Client: The target is complement factor H from Archelosauria: MIGSRKIECIDGEWTSSPSCIEEEKTCGLPPLITKGSAVNIVHHQYVHGDIVEYECEENYVMTGPKTVNCLSGEWTSLPSCAGKLFR

The starting minibinder is: QQQQQQQQQQQQQRRQRQQQRQRQQQQQQRQQQQRQLAYNYQHTLKFYKKTMKKIKKMMKNPKLAKSKEFKRLMRRAKRYKRNLKNYKRLMRQN

Predicted starting complex, target first:
């Protein structure tokens, strides 16, 4: 489940304070990578817990994670795409 | 009385400056996002055109047009085309 409206961030933290708002932080467009792209772009912004998959251009090999997460307004580590070497 | 009027004018000027800064900041954010969307569109268009060139070349040979590689390229081109449509939509909504 995504979202910070779970127990500790509800108004009913048995207090009157509604100040637990982590889900206000959003990530922007998934970053471009050299010789690659995100598979399905649908939104201007993404929320905490969203996942975006990347693919490399034909004949490039992916290094690093295939998917990235939006965590607290920042995308996690991006993959890289390196060219295949042919002898 | 004069002091109260001056304080109200100073508060109003402060509010107007804050509103102006907020409008300028929002305009800058929209402009930056529009530039990023346009760049992403062109980046994806380059991949799409490259992929379609390969597909067109492979279509000239019936054996290649039935290959797993051809089918993979067709799926990739479809994904690029979908992203191009989405970038255009997002640019209109911005």
């Amino acid at each position: 489940m995504i979202g910070s409206r779970k127990i500790e961030c509800i108004d009913g933290e048995w207090t009157s304070s509604p100040s637990c708002i982590e889900e206000e932080k959003t990530c922007g467009l998934p970053p471009l990578i050299t010789k690659g792209s995100a598979v399905n772009i649908v939104h201007h912004q993404y929320v905490h817990g969203d996942i975006v998959e990347y693919e490399c251009e034909e004949n490039y090999v992916m290094t690093g994670p295939k998917t990235v997460n939006c965590l607290s307004g920042e995308w996690t580590s991006l993959p890289s795409c390196a060219g295949k070497l042919f002898r | 009385q004069q002091q109260q009027q001056q304080q109200q004018q100073q508060q109003q000027q402060r509010r107007q400056r804050q509103q102006q800064r907020q409008r300028q900041q929002q305009q800058q954010q929209r402009q930056q996002q529009q530039r990023q969307l346009a760049y992403n569109y062109q980046h994806t268009l380059k991949f799409y055109k490259k992929t379609m060139k390969k597909i067109k070349k492979m279509m000239k040979n019936p054996k290649l047009a039935k290959s797993k590689e051809f089918k993979r390229l067709m799926r990739r081109a479809k994904r690029y085309k979908r992203n191009l449509k989405n970038y255009k939509r997002l640019m209109r909504q911005n």

Consultant: All structures and binding effects here are computed, not measured.

Client: The first round is K50R. Binder K50, in helix 1, forms a salt bridge with target E57 and lies near the target's like-charged K35. Does the variant gain or lose affinity?

Consultant: It gains predicted affinity and becomes the reference. R50 has the same neighbours, while binder L90 loses a backbone hydrogen bond to target H44. Arginine's broad guanidinium may suit E57 better, though the contacts don't establish that.

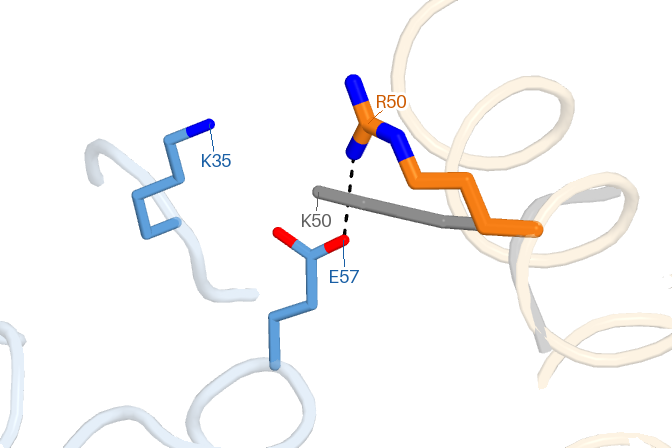
K50R, with the old side chain gray, the new one orange, and target K35 and E57 blue. Throughout, dashed lines are the polar contacts of just the one model drawn; the text counts only contacts that most of the models share.

Client: Binder R89, in helix 3, hydrogen-bonds to the backbone of target V42. Would R89E outcompete the reference?

Consultant: No, it is predicted to lose. E89 finds no lasting partner, probably because glutamate cannot donate a hydrogen bond as arginine does.

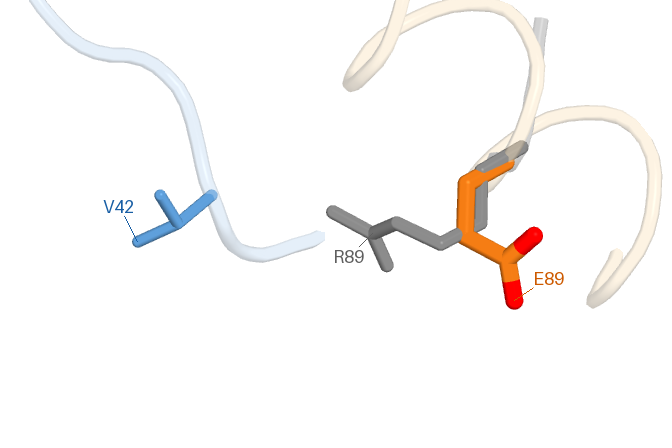
R89E beside target V42.

Client: Binder K54, in helix 1, only grazes target E58 and N59. Briefly: K54F and binding?

Consultant: Impairs it, in the prediction. F54 rests against E58, where a rigid aromatic ring may be a poor exchange for a flexible, positive chain.

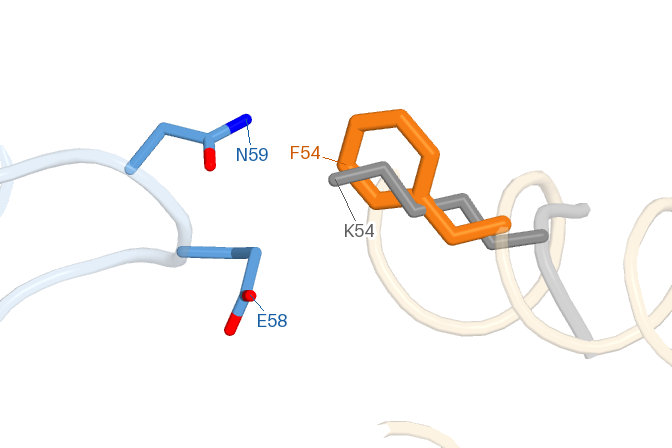
K54F with target E58 and N59.

Client: Binder Q29, in helix 1, has no stable contact with the target. Does Q29N gain or lose affinity?

Consultant: Neither; predicted affinity is about the same, so Q29 stays. The shorter amide doesn't engage the target either.

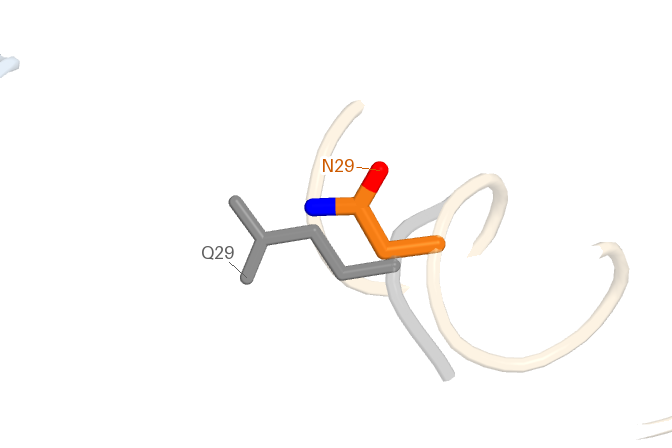
Q29N, with the old binder laid onto the new pose.

Client: Binder L90, in helix 3, sits against target H43. Would L90I outcompete the reference?

Consultant: No, it is expected to lose badly. I90 touches target H43 and H44, but binder R76 loses its salt bridge to target E58. Isoleucine branches nearer the backbone, which may shift how the helix sits.

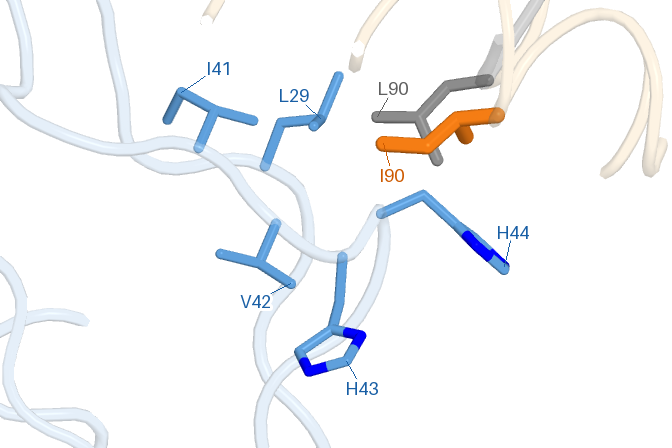
L90I among target L29, I41, V42, H43 and H44.

Client: Binder R72, also in helix 3, forms a salt bridge with target E58. What does R72F do to binding?

Consultant: It greatly impairs modelled binding. F72 holds no contact, binder R76 also loses its bridge to E58, and binder F47 leaves target K35 and G36. New contacts, including a bridge from binder K54 to E58, don't compensate. The arginine pairing with E58 seems to anchor this region.

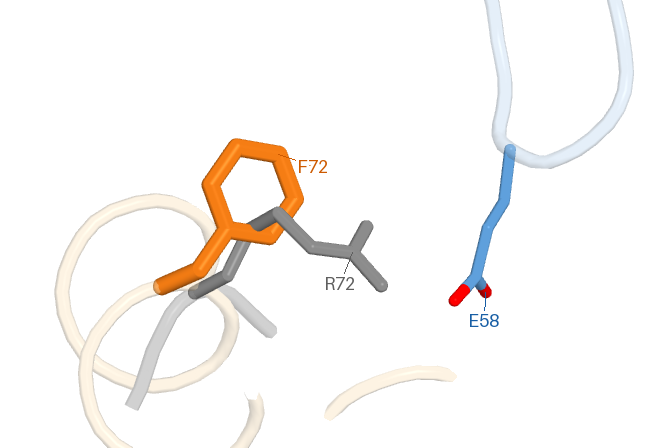
R72F beside target E58.

Client: Back to binder R50, paired with target E57 near K35. Does R50H gain or lose affinity?

Consultant: It loses a great deal of predicted affinity. H50 makes no persistent contact. Histidine is shorter and mostly neutral, so this position probably needs the reach and charge that lysine and arginine share. The reference still carries only K50R.

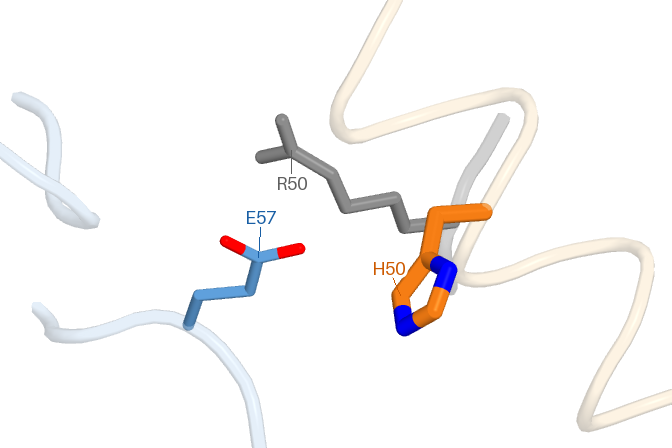
R50H and target E57, with the old binder laid onto the new pose.

Client: Binder N40, in helix 1, leans on target L32. Would N40Q outcompete the reference?

Consultant: Yes, the prediction says it would, and it is carried forward. Q40 keeps L32, reaches target L29 and hydrogen-bonds to the backbone of target P30, while binder Q36 eases off L29. The extra methylene likely brings the amide within reach of that backbone.

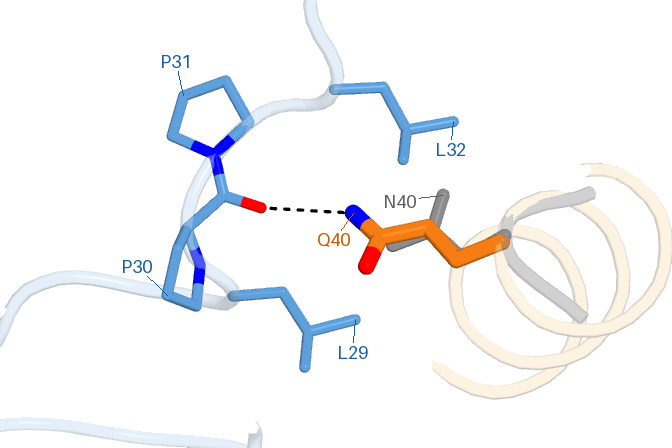
N40Q with target L29, P30, P31 and L32.

Client: Binder Q33, in helix 1, brushes target H44 and Q45, and binder Y87, in helix 3, rests on target I41. Briefly: Q33M+Y87L and binding?

Consultant: No clear predicted effect, so neither is kept. M33 packs against target L29 and H44, and L87 still meets I41, but binder N83 and N86 lose their packing there. Gains and losses may cancel; this round cannot separate the mutations.

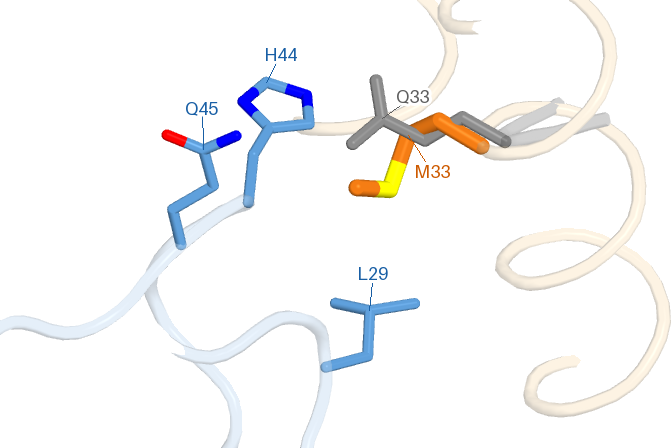
Q33M with target L29, H44 and Q45.

Client: In helix 1, binder Q36 now just skims target L29, and binder K54 skims target E58 and N59. Does Q36D+K54M gain or lose affinity?

Consultant: It gains computed affinity, and both mutations enter the reference. D36 only brushes target M1 and L29, while M54 lies against E58. Flexible methionine may fit where phenylalanine is awkward, but neither mutation appears alone, so neither can take the credit.

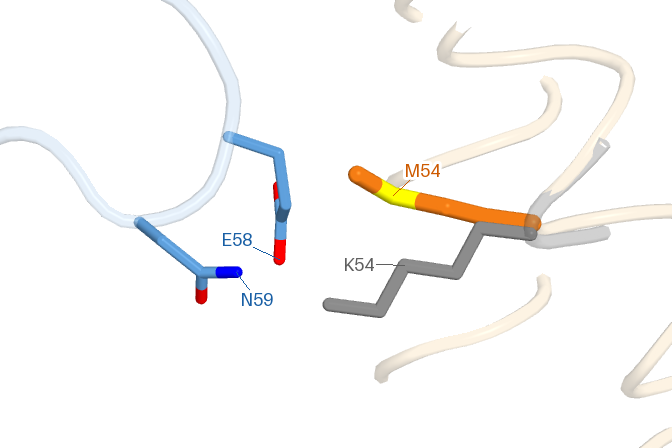
K54M with target E58 and N59.

Client: Binder Q25, in helix 1, has no regular partner on the target. Would Q25R outcompete the reference?

Consultant: Plausibly not; they are predicted to be evenly matched. R25 finds no partner either, and Q25 stays.

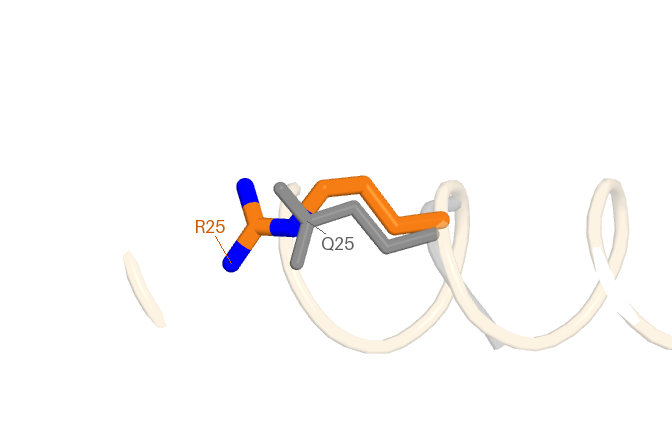
Q25R, with the old binder laid onto the new pose.

Client: Binder F47, in helix 1, covers target K35, G36, S37 and E57. How does F47L affect binding?

Consultant: It improves predicted binding and joins the reference. L47 retains only E57, and binder R79 loses packing against target E55, but binder H43 gains hydrogen bonds to the backbone of target I33 and G36. The smaller side chain may let that histidine settle against the target's main chain.

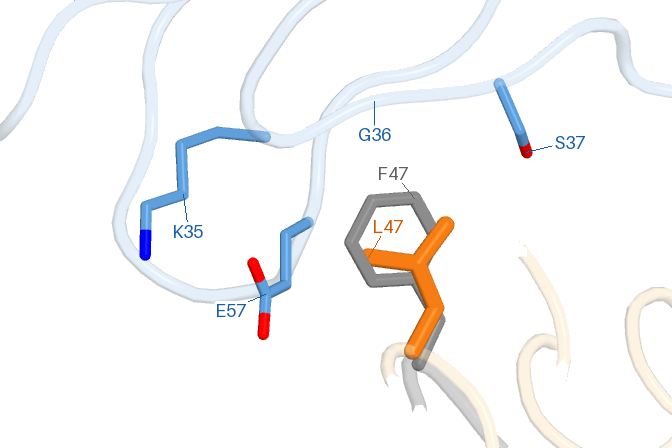
F47L with target K35, G36, S37 and E57.

Client: Binder Q25 remains unengaged in this new reference. Does Q25R gain or lose affinity here?

Consultant: Neither; expected affinity is again about unchanged. The arginine still makes no lasting contact and is not kept.

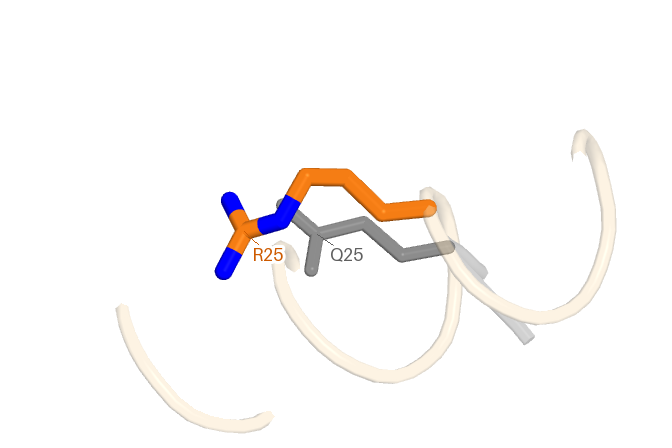
Q25R, with no target residue close enough to draw.

Client: Binder T44, in helix 1, makes no consistent target contact. Would T44I outcompete the reference?

Consultant: Plausibly not; modelled binding is about level, so T44 stays. I44 grazes target S37, and contacts elsewhere reshuffle: binder N83, for instance, packs against target N40 instead of I41. These exchanges apparently bring no net benefit.

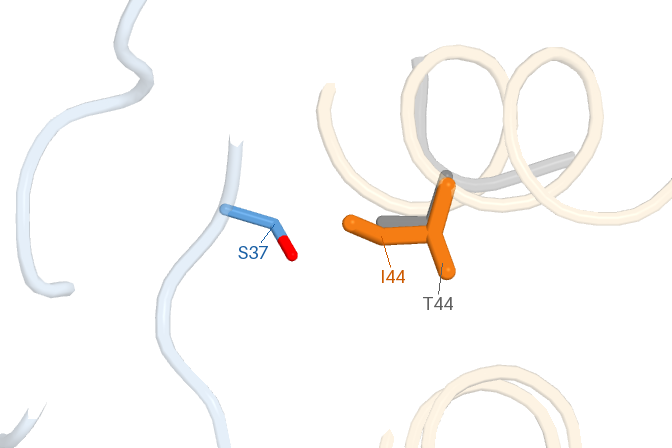
T44I beside target S37.

Client: Binder Q18, earlier in helix 1, also lacks a stable contact. Briefly: Q18F and binding?

Consultant: No appreciable effect is predicted, and the reference stands. F18 gets no firm hold on the target, so its ring presumably adds little buried surface.

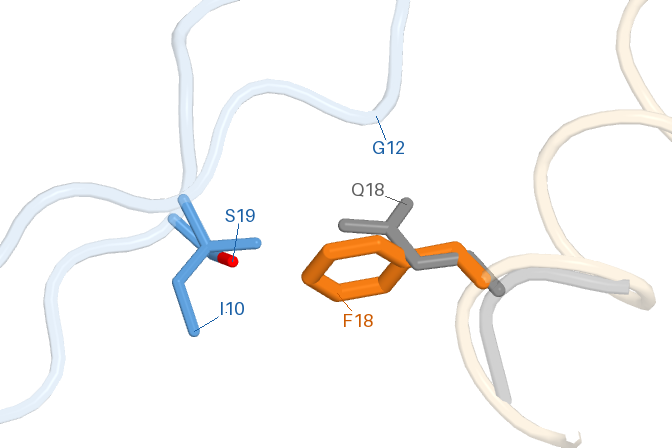
Q18F with target I10, G12 and S19, and the old binder laid onto the new pose.

Client: Binder R21, in helix 1, has no persistent target partner. Does R21Y gain or lose affinity?

Consultant: Neither; computed affinity is much the same, so R21 stays. Y21 is equally unengaged, which probably explains it.

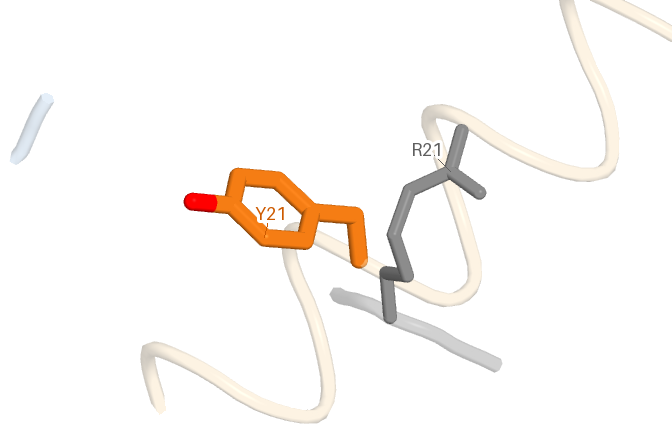
R21Y, with no target residue close enough to draw.

Client: Which design comes out best overall?

Consultant: The one carrying Q36D+N40Q+F47L+K50R+K54M. It is predicted to bind far better than the start, with a confidently modelled interface: QQQQQQQQQQQQQRRQRQQQRQRQQQQQQRQQQQRDLAYQYQHTLKLYKRTMKMIKKMMKNPKLAKSKEFKRLMRRAKRYKRNLKNYKRLMRQN

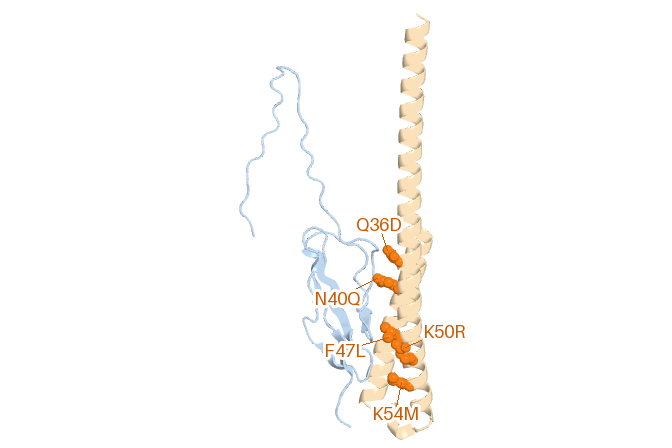
The final complex, with the target pale blue, the binder pale orange, and side chains that differ from the start as orange spheres.

Client: What does this target want from a binder?

Consultant: The predictions favor long, positive side chains facing its acidic patch: binder R50 to target E57, and binder R72, R76 and R79 across target E55 and E58. Binder L47, M54 and L73 pack alongside, though M54 is supported only together with D36.

They also favor hydrogen bonds to exposed target backbone. Binder Q40 and H43 reach target P30, I33 and G36, while binder R82, N83, N86 and R89 follow the target from A38 to V42. Hydrophobic packing flanks these: binder L37 and Y39 on target L29 and L32, and binder Y87 and L90 on target I41 and H43.

On the binder, they disfavor trading arginine for histidine at 50, phenylalanine at 72 or glutamate at 89, as well as isoleucine at 90 and phenylalanine at 47 or 54. The mutations at 18, 21, 25, 29 and 44 make little predicted difference.